# Side-chain swaps in a nanobody against an AlpA family protein

The target is an AlpA family phage regulatory protein from Chryseobacterium, possibly a single domain of it: MQENRYMDLNSLIKYIPFTKATIYSKVNRNQIPFKKIGKKLIFSKEEIDRWIDEGGKMKKEVKIPVLVV

The starting binder is a nanobody of 118 residues: QVQLQESGGGLVQAGGSLRLSCAASGTTISTYDVGWYRQAPGKERELVAGIGSGGSTDYADSVKSRFTISRDNAKNTVYLQMNSLKPEDTAVYYCAAITPGYNVRLYWGQGTQVTVSS

In silico complex, binder last:
Amino acid sequence: MQENRYMDLNSLIKYIPFTKATIYSKVNRNQIPFKKIGKKLIFSKEEIDRWIDEGGKMKKEVKIPVLVV
Amino acid sequence: QVQLQESGGGLVQAGGSLRLSCAASGTTISTYDVGWYRQAPGKERELVAGIGSGGSTDYADSVKSRFTISRDNAKNTVYLQMNSLKPEDTAVYYCAAITPGYNVRLYWGQGTQVTVSS
């Protein structure tokens, strides 16, 4: 089993049943975790899995004076 | 509780047609993105076709022009019309649905077997 994988858009729609149109809409609205390198969208499998597990909630900016890791 | 039930699979000769149905209960599927996936023995699951709540569609290149995904909201059902079937289309076909809104929930059906004989 592979972890820490990154997916492009075509790989993402093979992984979860969003259409490309839905993915683009969520990217434009900052409603899905993504990274953009040039024109290319990439998605961390770990971040996507966590995002689904949390019900689609986006991470809030966190201003914690001390990070407990 | 939300359930997806696939039906319409079976044995068909090459060149034939089948229509798969994904009927939802416990929710109204009209607001979901829905995908048909398939998995043949020893292979990874692959996307076949997807339909968004707004009507957009995606197709795998291998099935483009032969398969059509559609939605009947009155029957709370998503269909996959499969024409010009080939032996390589043999697989278990799964329906999957995901809400596109704030509260993302992902559901999978149990699968229906499609076998295409030459």

The site centers on a target loop running from Ile16 to Thr19, with Pro17 and Phe18 in the middle. Helices on either side contribute Ile13, Lys14, Lys20, Thr22 and Lys26, and a second patch comprises Trp51, Ile52, Gly55 and Gly56. The nanobody meets this surface with its framework and all three CDR loops. Numbering is sequential along each chain, with no antibody scheme.

Every structure here is a prediction, and every binding outcome is inferred from those structures, never measured. Each mutant is built on the running best and compared with it.

## Ala96Thr

Binder Ala96, at the base of CDR3, rests against target Pro17. Swapping it for threonine is predicted to weaken binding, and the model cannot place the mutant reliably. A branched, polar side chain may fit poorly where a lone methyl meets the proline ring.

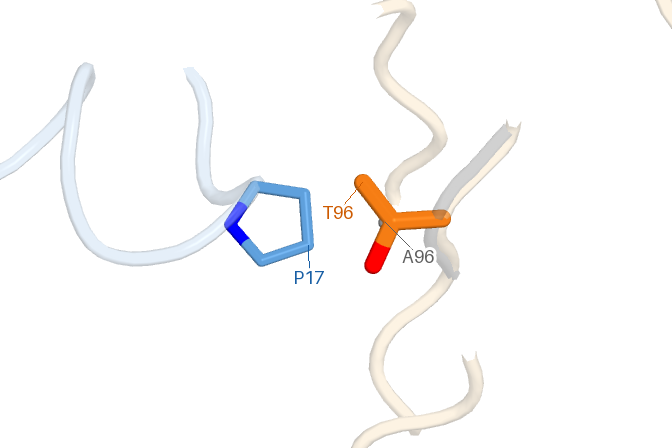
Ala96Thr overlaid on the earlier pose beside target Pro17, with the old side chain gray, the new one orange and target residues blue. Here and below, any dashes link polar atoms that lie close in one sampled model; some don't hold up in repeat predictions, and the text doesn't count them.

## Arg105Lys

Binder Arg105, in CDR3, has no consistent contact with the target. The lysine mutant is a better predicted binder and becomes the running best. Lysine keeps the charge and makes no lasting contact either, while binder Asp33 loses its hydrogen bond to the side chain of target Thr19. The contacts do not explain the gain.

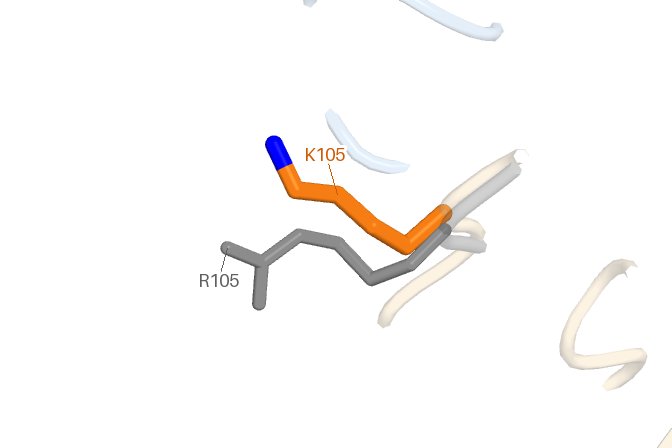
Arg105Lys, with no target residue near enough to draw.

## Gly52Asn and Ile98Arg

Binder Gly52, in CDR2, grazes target Thr19, while Ile98, in CDR3, lies against target Pro17 and Phe18. Together the swaps are expected to reduce affinity sharply, and no dependable pose emerges. A charged arginine on that nonpolar patch is a plausible cause, though this mutant cannot separate the two changes.

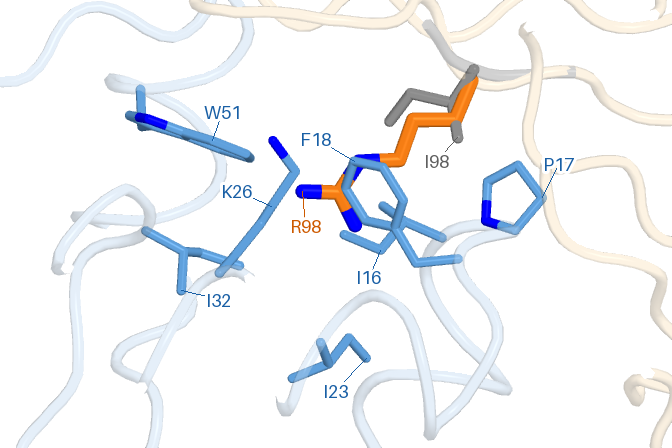
Ile98Arg overlaid on the earlier pose, among target residues including Pro17, Phe18, Lys26 and Trp51.

## Tyr102Ser and Leu106Met

In CDR3, binder Tyr102 brushes target Gly55 and Gly56, and Leu106 sits against target Pro17 and Ile52. Predicted binding is essentially unchanged, so the running best stays. Ser102 remains peripheral, Met106 meets target Ile16 and Pro17, and binder Asp33 regains its side-chain bond to target Thr19. Flexible, nonpolar methionine seems a reasonable stand-in for leucine.

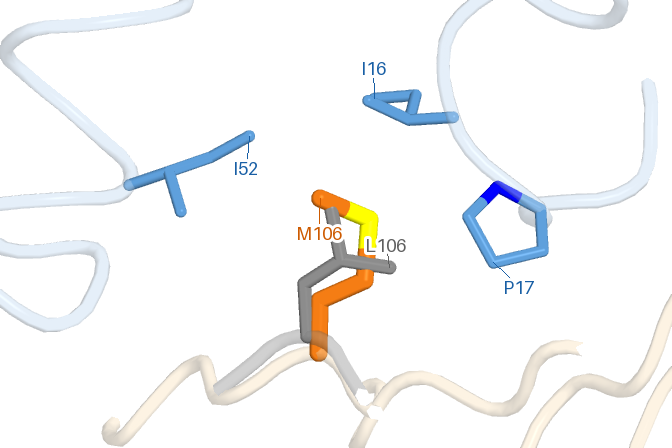
Leu106Met with target Ile16, Pro17 and Ile52.

## Asn103Asp

Binder Asn103, in CDR3, makes only glancing contact with target Gly55. With aspartate there, the modelled interface deteriorates. The light contact persists, and binder Asp33 even recovers its side-chain bond to target Thr19. The added negative charge may be unwelcome, but the contacts do not show why.

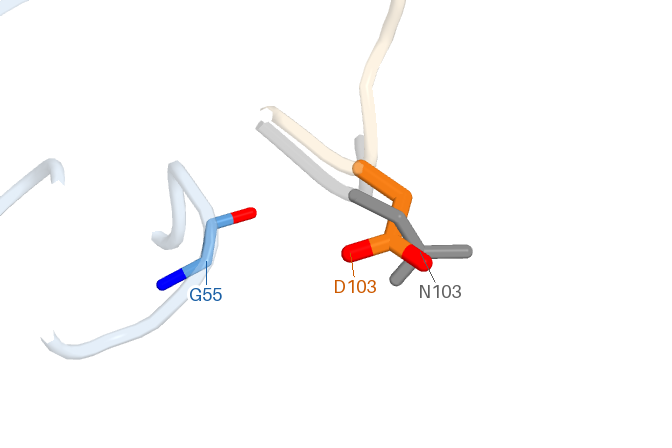
Asn103Asp beside target Gly55.

## Asn103Ser and Leu106Ile

This mutant changes binder Asn103, at the fringe of target Gly55, and Leu106, which covers target Pro17 and Ile52. It is far less likely to bind, by the model, and its placement is uncertain. Isoleucine branches closer to the backbone than leucine or methionine and may fit badly, although neither swap is tested alone.

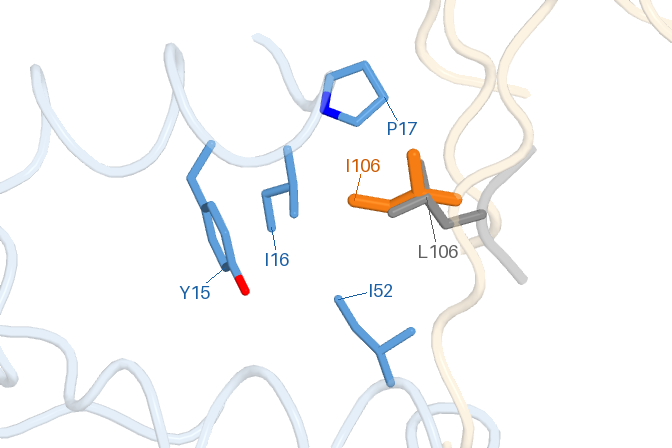
Leu106Ile overlaid on the earlier pose, with target Tyr15, Ile16, Pro17 and Ile52.

## Thr28Ser and Tyr102Gly

Binder Thr28, in CDR1, has no regular target partner, and Tyr102 skims target Gly55 and Gly56. The pair is predicted to strengthen binding and joins Arg105Lys in the running best. Ser28 stays out of contact and Gly102 just reaches target Gly55, but binder Val104 now packs against that glycine. A more flexible CDR3 may settle better, though either swap could be responsible.

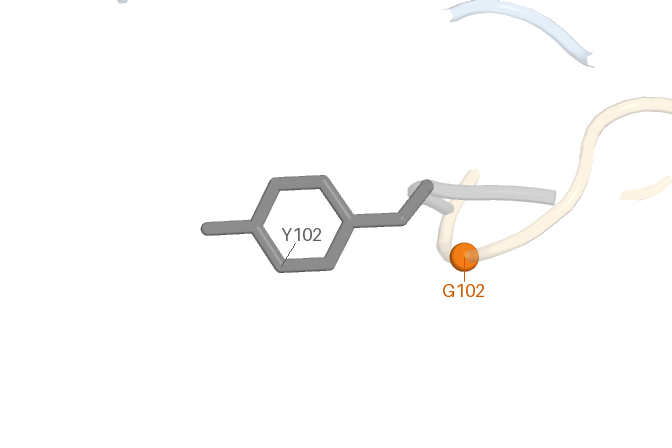
Tyr102Gly, with no target residue within drawing range.

## Ser56Tyr and Ala97Trp

Binder Ser56, in CDR2, hydrogen-bonds to target Thr19, and Ala97, in CDR3, lightly touches target Pro17. The result is a much poorer predicted binder with no trustworthy pose. Both swaps put large rings in place of small side chains, so crowding at either position is plausible.

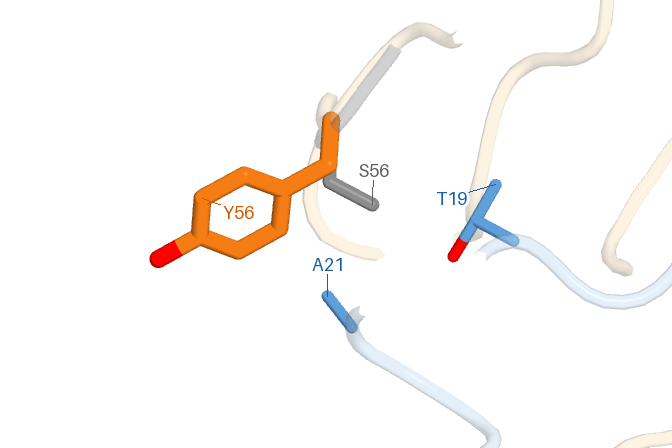
Ser56Tyr with target Thr19 and Ala21.

## Ser56Gly and Asp58Asn

Binder Ser56 bonds to target Thr19, while its CDR2 neighbor Asp58 lies against target Thr19 and Lys20 and bonds to the lysine's backbone. The modelled interface deteriorates badly. Neither new residue keeps a stable contact. Binder Asp33 also slips off target Thr22, and Val104 trades packing on target Gly55 for Phe18. Losing a hydroxyl and a carboxylate together probably loosens CDR2's hold.

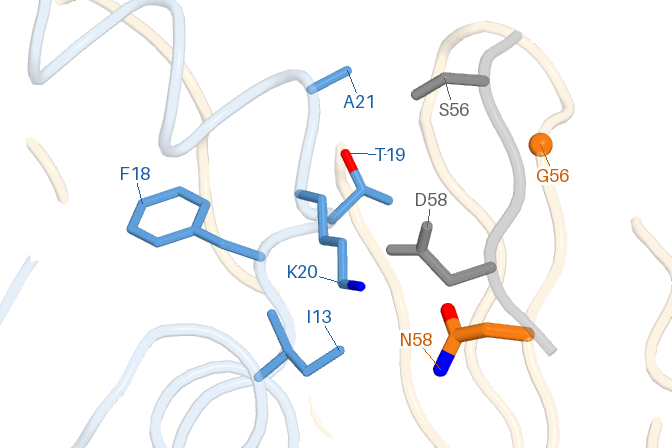
Ser56Gly and Asp58Asn near target Thr19, Lys20 and Ala21.

## Ile51Leu and Ser56His

In CDR2, binder Ile51 only brushes target Thr19, the hydrogen-bond partner of Ser56. These swaps are expected to reduce affinity. Leu51 remains marginal, His56 leans on target Ala21 without making the bond, and binder Val104 loses its packing on target Gly55. The missing bond is a likely contributor.

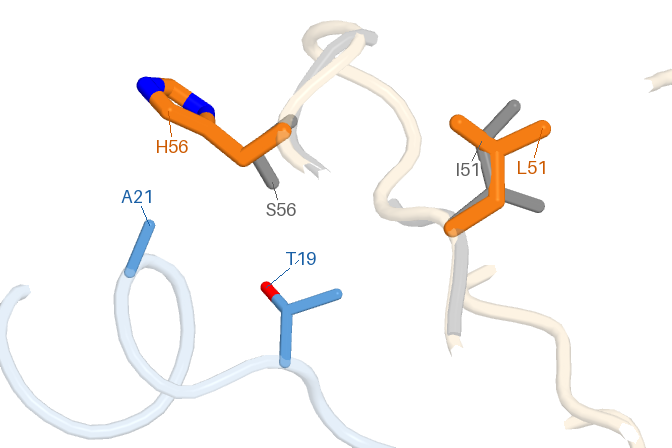
Ile51Leu and Ser56His with target Thr19 and Ala21.

## Ser56Met and Ala97Gly

Here the swaps fall on binder Ser56, bonded to target Thr19, and Ala97, at the edge of target Pro17. The mutant is less likely to bind, by the model. Met56 rests on target Ala21, and Gly97 still grazes target Pro17. Binder Asp33 regains its side-chain bond to target Thr19, and Val104 shifts its packing from target Gly55 to Phe18. As with histidine, contact with the alanine seems a poor substitute for serine's bond, though the partner swap may contribute.

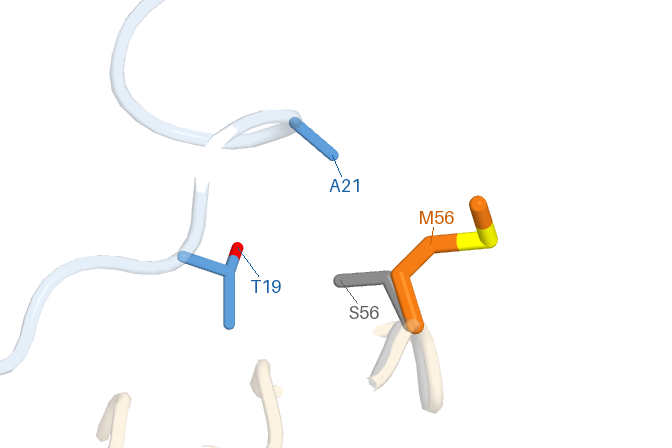
Ser56Met with target Thr19 and Ala21.

## Asp33Gly

Binder Asp33, in CDR1, packs against target Phe18 and Thr22 and hydrogen-bonds to Thr22 and the backbone of Thr19. Glycine is predicted to weaken binding severely. It retains just a faint touch on target Pro17, and new packing between binder Val104 and target Ile52 does not compensate. The carboxylate probably serves as an anchor, accepting bonds from both a backbone amide and a hydroxyl.

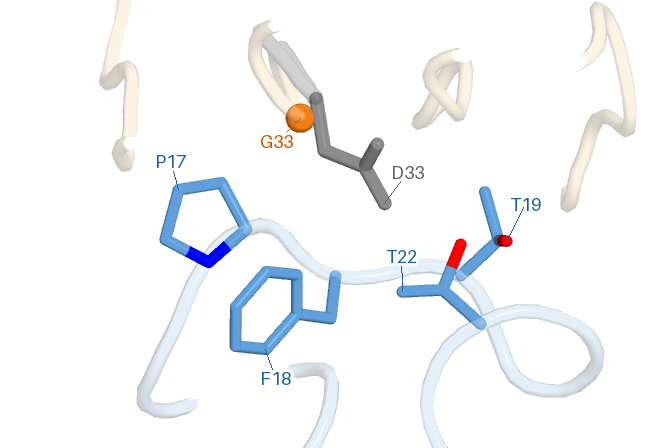
Asp33Gly with target Pro17, Phe18, Thr19 and Thr22.

## Asp33Thr and Pro100Leu

Binder Asp33 bonds to target Thr19 and Thr22, and Pro100, in CDR3, bonds through its backbone to target Lys26. This is a far poorer predicted binder, and the model settles on no convincing pose. Threonine probably cannot reproduce the carboxylate's bonds, which fits the glycine result, but the leucine's share is unknown.

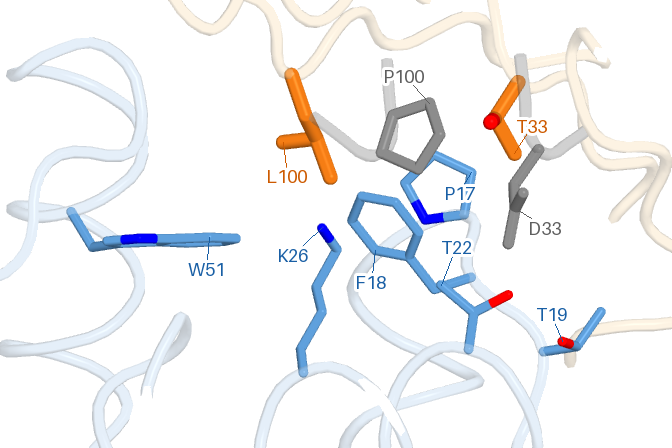
Asp33Thr and Pro100Leu, with target residues including Phe18, Thr19, Thr22 and Lys26.

## Gly52Asn

Binder Gly52, which just reaches target Thr19, now changes alone. Expected affinity stays about level, and the swap is not kept. Asn52 packs on target Thr19 and bonds to both it and Thr22. Binder Asp33 regains its side-chain bond to target Thr19, but Ser56 loses its own, so the gains may be offset. This also points to Ile98Arg as the trouble in the earlier pair, although the background has since changed.

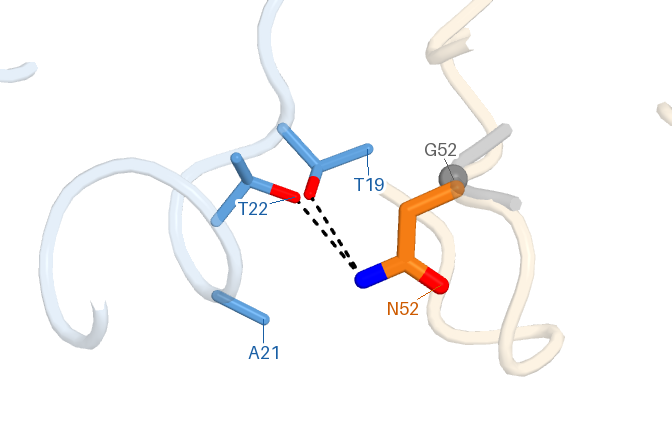
Gly52Asn with target Thr19, Ala21 and Thr22.

## Ile98Asn and Asn103Asp

Binder Ile98 covers target Pro17 and Phe18, and Asn103 skims target Gly55 and Lys57. The swaps are expected to reduce affinity greatly, leaving the pose unresolved. Asn103Asp alone carried a smaller penalty in an earlier background, which suggests that asparagine, like arginine, suits the nonpolar patch poorly.

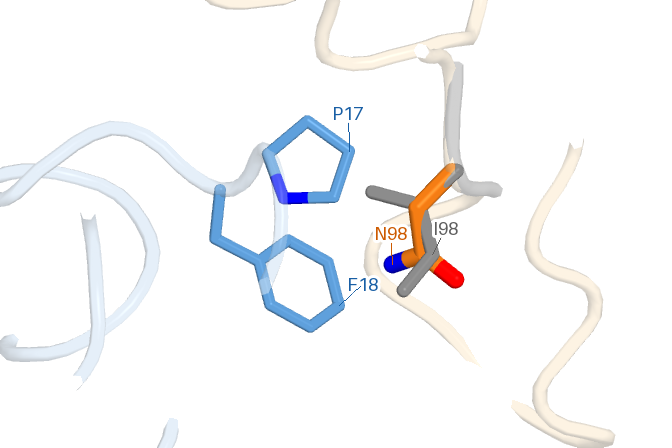
Ile98Asn overlaid on the earlier pose, with target Pro17 and Phe18.

## Pro100Ser and Asn103Ser

Binder Pro100 offers its backbone to target Lys26, and Asn103 lies at the margin of target Gly55 and Lys57. The modelled interface improves greatly, making this the running best. Ser100 keeps the backbone bond, Ser103 grazes target Gly55, and binder Val104 adds packing on target Ile52. Releasing the proline's constraint may let CDR3 seat more closely, but neither swap is isolated. Serine's presence at 103 here also makes Leu106Ile the likelier problem in the earlier pairing.

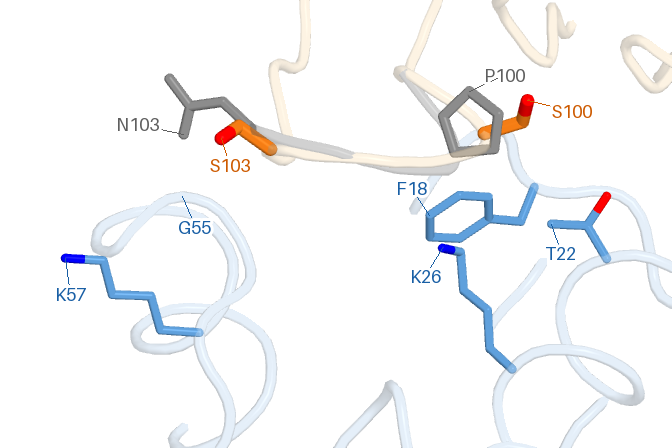
Pro100Ser and Asn103Ser, with target residues including Lys26, Gly55 and Lys57.

## The final design

The overall best carries Thr28Ser, Pro100Ser, Tyr102Gly, Asn103Ser and Arg105Lys. It is a far better predicted binder than the start, with a confidently modelled interface.

Its sequence is: QVQLQESGGGLVQAGGSLRLSCAASGTSISTYDVGWYRQAPGKERELVAGIGSGGSTDYADSVKSRFTISRDNAKNTVYLQMNSLKPEDTAVYYCAAITSGGSVKLYWGQGTQVTVSS

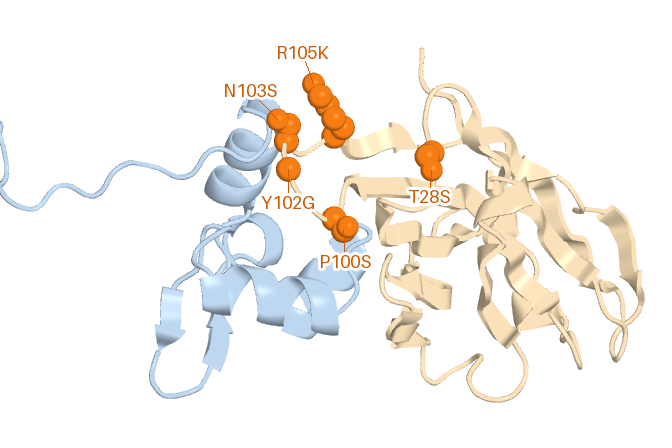
The final complex, with the target pale blue, the binder pale orange and side chains that differ from the start as orange spheres.

## What this target wants

The predictions favor nonpolar cover for target Pro17 and Phe18: a small alanine at binder position 96, isoleucine at 98, and leucine or perhaps methionine at 106. Around target Thr19, Lys20 and Thr22, they favor short hydrogen-bonding side chains, most clearly binder Asp33, supported by Ser56 and Asp58.

Binder Tyr37 bonds to the backbone of target Ile13 and Ile16, Leu47 packs on target Ile13 and Lys14, and Val104 covers the patch from target Trp51 to Gly56. These three are never swapped, so their preferences are untested. The same goes for binder Glu44, which sits near the like-charged target Glu3.

The predicted gains come with changes at the interface's edge or beyond, chiefly in CDR3, where glycine and serine at 100, 102 and 103 coexist with the backbone bond to target Lys26. The predictions argue against replacing binder Asp33, threonine at 96 and aspartate at 103. From paired swaps, they also caution against polar residues at 98, bulk at 56 or 97, and isoleucine at 106.